# A minibinder against a Protea enzyme

The target was ADP-ribosyl cyclase/cyclic ADP-ribose hydrolase from Protea cynaroides, possibly a single domain of it: MVPDWGSSASVTTTFTTGSLCSDVFLNFRGEDTRNNFTAFLNLVLKGRGIDVFVDSKKLWTGVAIGPALHKAIEGSKIFIPVFSQNYARSKWCLMELVQIAQCYISKGQMVVPIFFHVKPSHVRNQTGSFIKAFQEHEKNSDPKIVESWKRALKVVGDLKGEFIDQHT

The starting design was this 79-residue minibinder: MTRDELRDDLQRKLSETPRLTIILFEKYEDPNDSDDEDPLARYARIASKASPDELRLLARHTDLLVEIAEVIIEIRDRQ

The predicted pose of the binder on its target:
């Protein structure tokens, strides 16, 4: 059987459950983490036979974002949001995070956040490097959508935040 | 280990990787490199330039990534 890399949603096989999409869903801002952490994590996980959903940019260029993204997130077993300095400038990262948070709340799926050059409190409260991004969003986006982004950041940013309080 | 203990262990290990990544991968980052560069080729390029101490850190980074994969497999297999 030849894999169809271009469209999992258009496959006519009987893959009717979302649980077959991936073992791990990586949610990250490529600009902040390219050529480093996420690339090597993905390489090693794939080498161990772990199915990893990476780089939602591919979905944005070839598929309707809502249905395909929702299905990919709903079918993933472990979610790894990588919070970074410019994470909140990406509306796509925030939209994915809202759906990740919904899966966590409604289904109890495992969410394991990483704080890369940012503190958990900055994520939870949209402070630090997140301030400018949200000043922009509050000017340019629907207030209800911005509120949903903030709530998702608070939900996910609270997950074991104190647990990563290892210092140098 | 319980599911919660596995999640906590995964988070701890994942949280350790950014520090090692910063030391090695940001130091050798080339602004002219394509975002599409093969991660394995990038790893090999860094290893070819690294000092002996940096090679030891790279080995520790690889070991940690393997440990992360093993925890993920255990979590997956319990679902």
């Amino acid at each position: 059987m030849v894999p169809d890399w271009g469209s999992s949603a258009s496959v006519t096989t009987t893959f009717t459950t979302g649980s077959l999409c991936s073992d791990v869903f990586l949610n990250f801002r490529g600009e902040d983490t390219r050529n480093n952490f996420t690339a090597f994590l993905n390489l090693v996980l794939k080498g161990r036979g772990i199915d990893v959903f990476v780089d939602s940019k591919k979905l944005w260029t070839g598929v309707a974002i809502g249905p395909a993204l929702h299905k990919a997130i709903e079918g993933s077993k472990i979610f790894i949001p990588v919070f970074s300095q410019n994470y909140a400038r990406s509306k796509w990262c925030l939209m994915e995070l809202v759906q990740i948070a919904q899966c966590y709340i409604s289904k109890g799926q495992m969410v394991v956040p990483i704080f890369f050059h940012v503190k958990p409190s900055h994520v939870r409260n949209q402070t630090g490097s997140f301030i400018k991004a949200f000043q922009e969003h509050e000017k340019n986006s629907d207030p209800k959508i911005v509120e949903s982004w903030k709530r998702a950041l608070k939900v996910v940013g609270d997950l074991k935040g104190e647990f990563i309080d290892q210092h140098t | 280990m319980t599911r919660d203990e596995l999640r906590d262990d995964l988070q701890r290990k994942l949280s350790e990787t950014p520090r090692l990544t910063i030391i090695l991968f940001e130091k050798y980052e080339d602004p002219n490199d394509s975002d599409d560069e093969d991660p394995l080729a990038r790893y090999a390029r860094i290893a070819s330039k690294a000092s002996p101490d940096e090679l030891r850190l790279l080995a520790r980074h690889t070991d940690l990534l393997v440990e992360i994969a093993e925890v993920i497999i255990e979590i997956r297999d319990r679902q």

The site was largely hydrophobic. Binder helix 1 lay along target residues V112, I114 and F116, helix 2 met F40, and helix 3 covered L45, I50 and I78. The structures were modelled, and every change in binding described here was predicted rather than measured. Each mutant was compared with the baseline, the best design up to that point.

## Helix 1 and the hydrophobic surface

The first mutant combined L10A, L14F and F25V. On the target, L10 had touched V112, L14 had nestled among L41, I80, V112 and I114, and F25 had met F40. Predicted affinity decreased. A10 only grazed V112, F14 exchanged I80 and V112 for F37, and V25 added N36. Poorer packing against the target's strands may have contributed, though no substitution could be singled out.

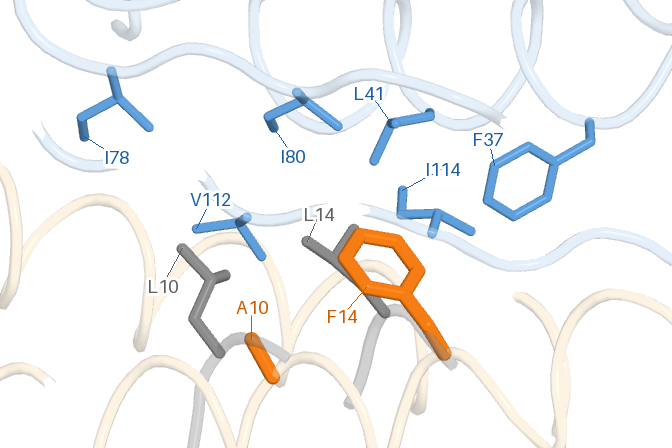
L14F and L10A near target F37, L41, I80, V112 and I114, with old side chains gray, new ones orange and target residues blue. Here and below, any dashes link polar atoms that lie close in one sampled model; the description keeps to bonds found in a majority of the models.

Next came I23M, A41E and R78E, one in each helix, at positions without lasting target contact. Predicted affinity hardly moved. The new side chains also stayed clear of the target, which probably explained the result, and the starting design remained the baseline.

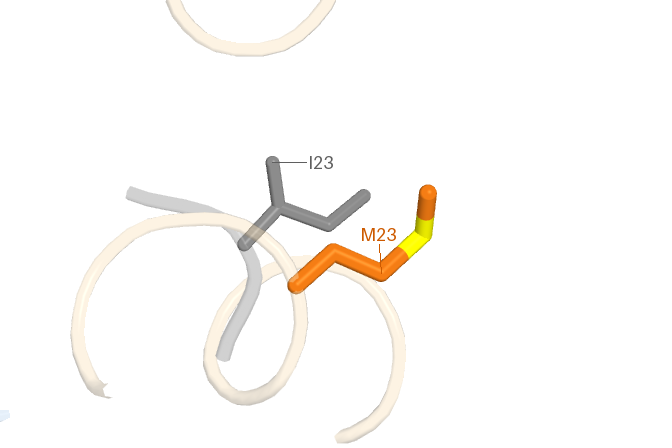
I23M, with no target residue near enough to draw.

S15D and T21F altered helix 1 where S15 had rested on target I164 and T21 on F37. The pair was computed to be favorable and became the baseline. D15 formed a salt bridge with K160, although it sat near the like-charged E162, while F21 reached N36, F37, F40 and F116. A ring among three target phenylalanines plausibly helped, but its share could not be separated from the aspartate's.

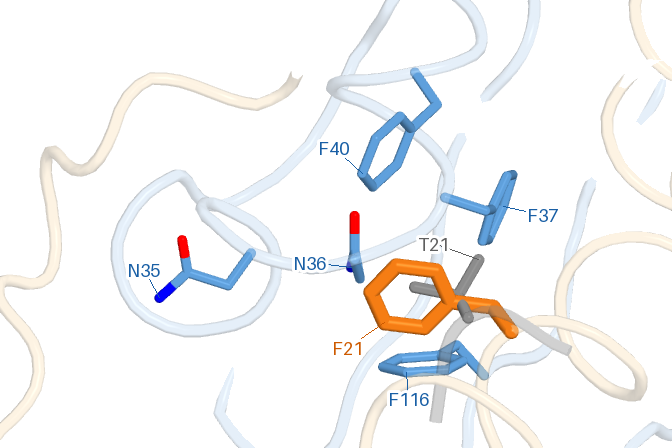
T21F beside target N36, F37, F40 and F116.

The following mutant carried P18A, Y43F and T62S. P18 had contacted target F37, I114, F116 and I164, Y43 in helix 2 had brushed F40, and T62 had no regular partner. These substitutions were predicted to stabilize the complex, and all were carried forward. A18 kept every partner but I114, F43 settled against F40, and S62 stayed out of contact. Alanine restores the backbone NH that proline lacks, so a more regular helix 1 was one possible reason, and closer aromatic packing by F43 another.

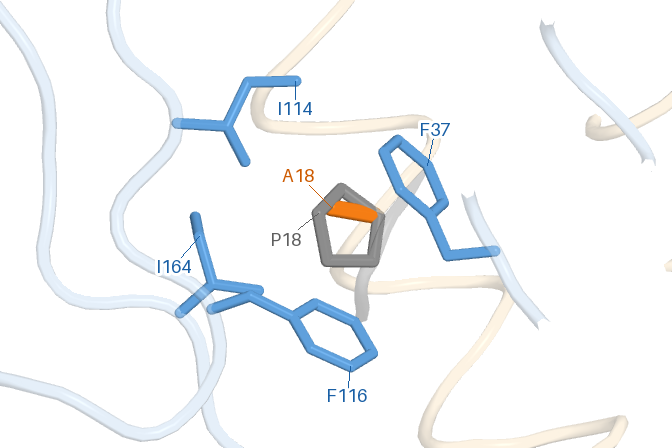
P18A among target F37, I114, F116 and I164.

## The strands and their polar borders

D8Y and R19K replaced an aspartate paired with target K160 and an arginine lying against I164 and T168. The computed effect was about neutral, so the baseline stood. Y8 moved onto F163, K19 lost its contacts, and binder D15, which lacked a salt bridge in this baseline, took over K160. Gains and losses may have cancelled.

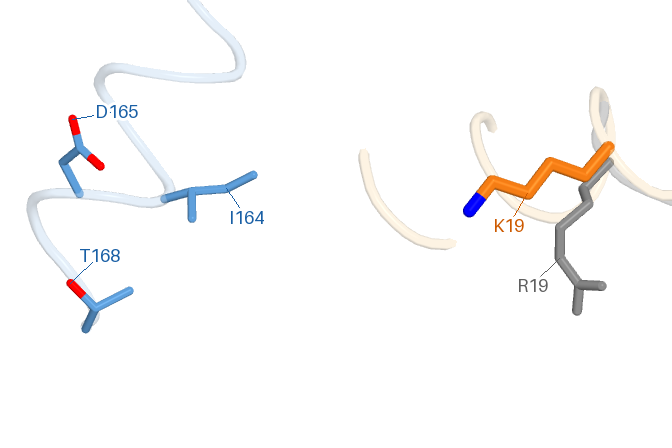
R19K near target I164, D165 and T168.

D15P was then paired with I72F. D15 had touched target I164 and hydrogen-bonded to the E162 backbone, while I72 in helix 3 had sat among V24, L45, I50 and I78. Predicted affinity decreased sharply. P15 only skimmed P113, and binder R7, D8 and Q11 each lost a polar interaction. F72 kept its neighbors and added I80. Proline probably distorted helix 1, although crowding by the larger ring could not be excluded.

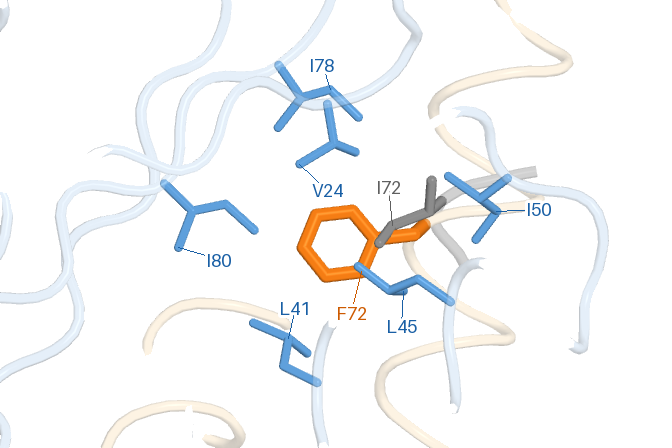
I72F among target V24, L45, I50, I78 and I80.

In the mutant with R3E, A41E and R78A, only R3 had a target partner, M110. No appreciable change in affinity was expected. E3 still leaned on M110 and the other two remained out of contact, suggesting that charge mattered little at these positions.

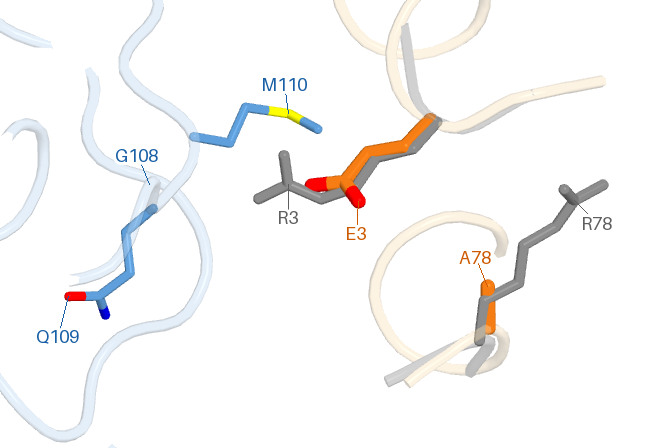
R3E and R78A with target G108, Q109 and M110.

R7I, Q11I and F21L all fell in helix 1. R7 had contacted target M110 and V112, and Q11 had contacted V112, K160 and G161; they had also hydrogen-bonded to the backbones of V111 and P113, respectively. F21 had occupied the aromatic cluster. The combination was computed to be strongly unfavorable. Both isoleucines lost the hydrogen bonds and V112, and L21 no longer reached F116. The cost may have come from loosening several points along the helix at once.

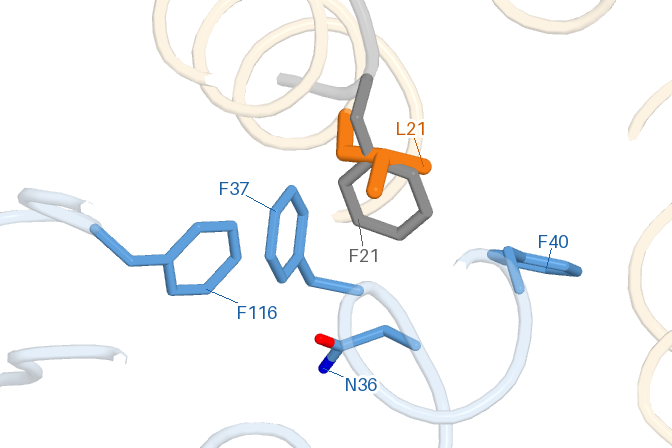
F21L beside target N36, F37, F40 and F116.

D15S and R19K changed the residues facing target E162, I164 and T168. Predicted affinity stayed about level. S15 shed both the charge repulsion and the hydrogen bond with E162, perhaps an even trade, while K19 bonded to the T168 backbone.

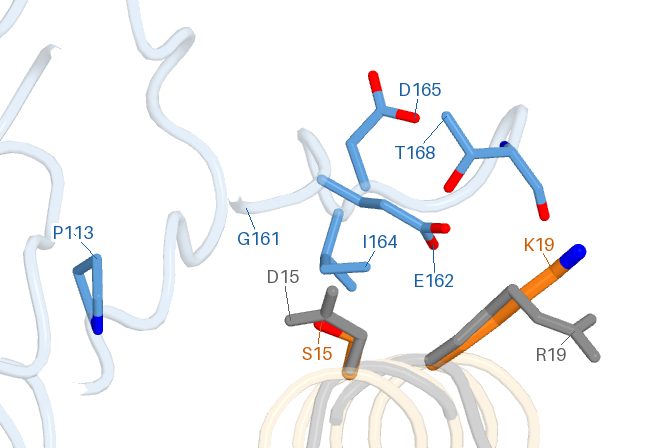
D15S and R19K near target E162, I164 and T168.

Q11I returned with L14V, replacing the glutamine bonded to target P113 and the leucine among L41, I80, V112 and I114. The complex was predicted to be about as stable as before. I11 lay against V112, P113 and K160, V14 retained V112 and I114, and binder D8 and R12 picked up target F163. The new packing may have compensated, since the hydrogen bonds from binder R7 and Q11 proved dispensable here.

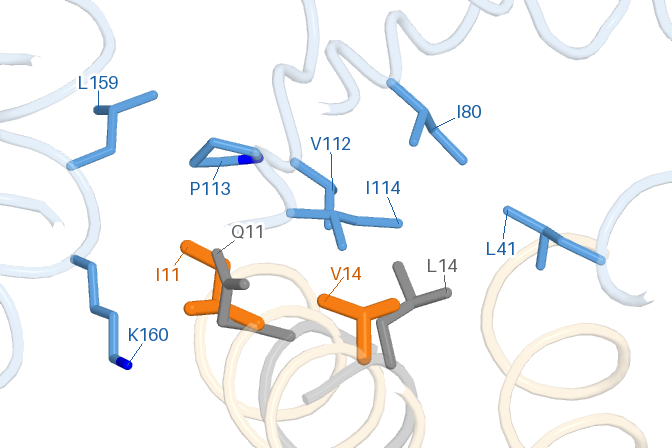
Q11I and L14V with target L41, I80, V112, P113, I114 and K160.

## The binder's loop and helix 3

Another mutant joined R3E, D35E and I68T. R3 had touched target M110, loop residue D35 had made a backbone hydrogen bond to target N35, and I68 had lightly contacted L41 and L45. The set was computed to be roughly neutral. E3 kept M110, E35 kept the bond and added R34, and T68 still grazed L41, so apparently little of importance had changed.

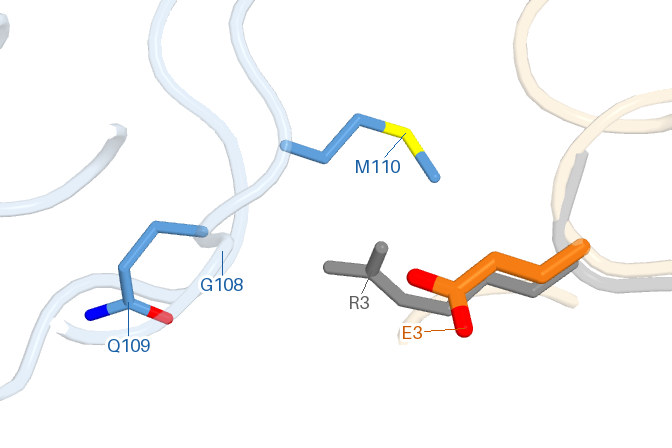
R3E next to target G108, Q109 and M110.

D35Q altered the same loop contact, together with I75F, where isoleucine had covered target I78 and M110. Expected affinity was essentially unchanged, and neither was kept. Q35 preserved the bond to target N35, as a backbone interaction would allow. F75 added K77, suggesting room for a ring but little reward for it.

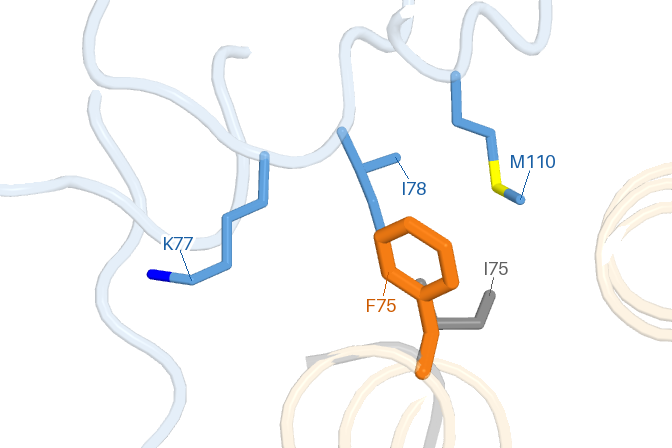
I75F against target K77, I78 and M110.

## Around the aromatic cluster

D15S, F21T and I22V came together. D15 had faced target E162 and I164, F21 the aromatic cluster, and I22 a surface of F116, H117, I164, D165 and Q166. Predicted affinity remained close to the baseline. S15 kept only E162, T21 lost F40, and V22 lost I164 and D165. The contacts did not explain this tolerance, which argued against crediting F21 alone for the earlier gain.

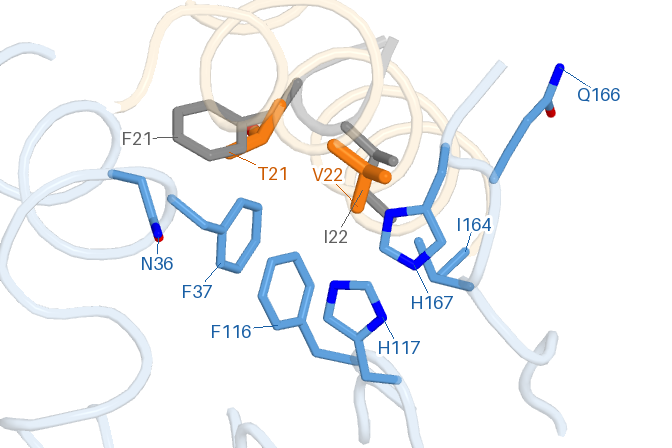
I22V and F21T near target N36, F37, F116, H117 and Q166.

L14I, R42Y and A69L spanned all three helices. L14 had filled its hydrophobic site, R42 had touched target F40 and hydrogen-bonded to N35 and N36, and A69 had met R48. The mutant was predicted to destabilize the complex severely. I14 contacted only F37 and I114, Y42 lost both hydrogen bonds, and L69 added I50. Because valine had been tolerated at position 14, branching there seemed an incomplete explanation; the lost bonds or the bulk of L69 may have mattered.

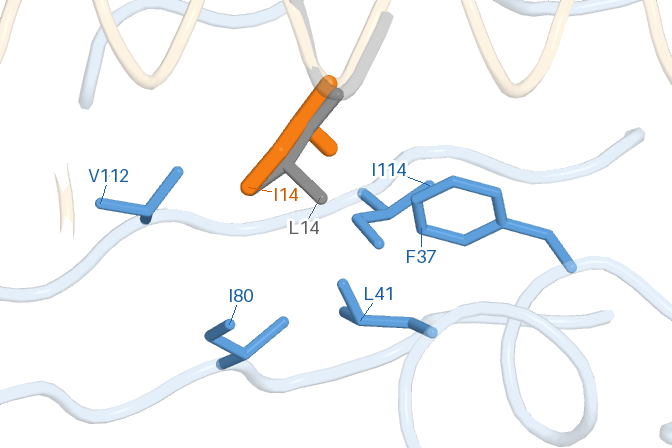
L14I among target F37, L41, I80, V112 and I114.

Q11H, I22Y and E26D replaced the glutamine bonded to target P113, the isoleucine spanning F116 and I164, and a glutamate hydrogen-bonded to H117. They were expected to reduce affinity. H11 lost its hydrogen bond but reached F163, Y22 touched only H117, and the shorter D26 fell out of contact. Since the P113 bond had been expendable before, the losses around H117 seemed the likelier cause.

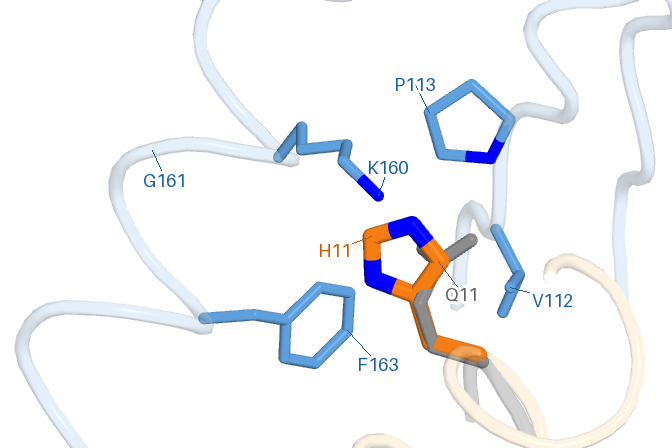
Q11H beside target V112, P113, K160, G161 and F163.

## The whole interface

The best design carried S15D, P18A, T21F, Y43F and T62S. Its interface was modelled confidently, and its predicted affinity exceeded that of the starting design.

Its sequence was: MTRDELRDDLQRKLDETARLFIILFEKYEDPNDSDDEDPLARFARIASKASPDELRLLARHSDLLVEIAEVIIEIRDRQ

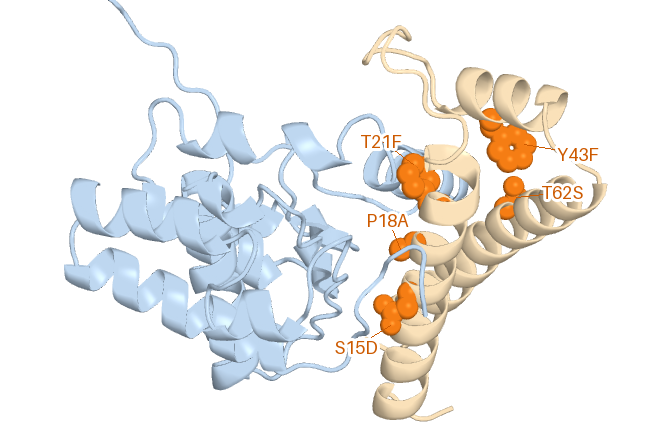
The final complex, with the target pale blue, the binder pale orange and the substituted side chains as orange spheres.

The predictions favored a proline-free stretch of helix 1 across the hydrophobic site, with aliphatic side chains at binder positions 10, 14 and 22 and alanine at 18. Phenylalanines at 21 and 43 suited the target's aromatic cluster, though F21 was replaceable. In helix 3, L65 and I72 supplied hydrophobic packing, while binder R7, Q11, E26, R42 and R76 made polar contacts around it. Positions 3, 35, 41 and 78 tolerated variation.

The predictions disfavored combinations that put proline at 15, stripped several helix 1 contacts together, or placed bulkier groups at 14, 22, 42, 69 or 72. Because substitutions always came in groups, each of these remained a caution about the combination more than a verdict on one residue.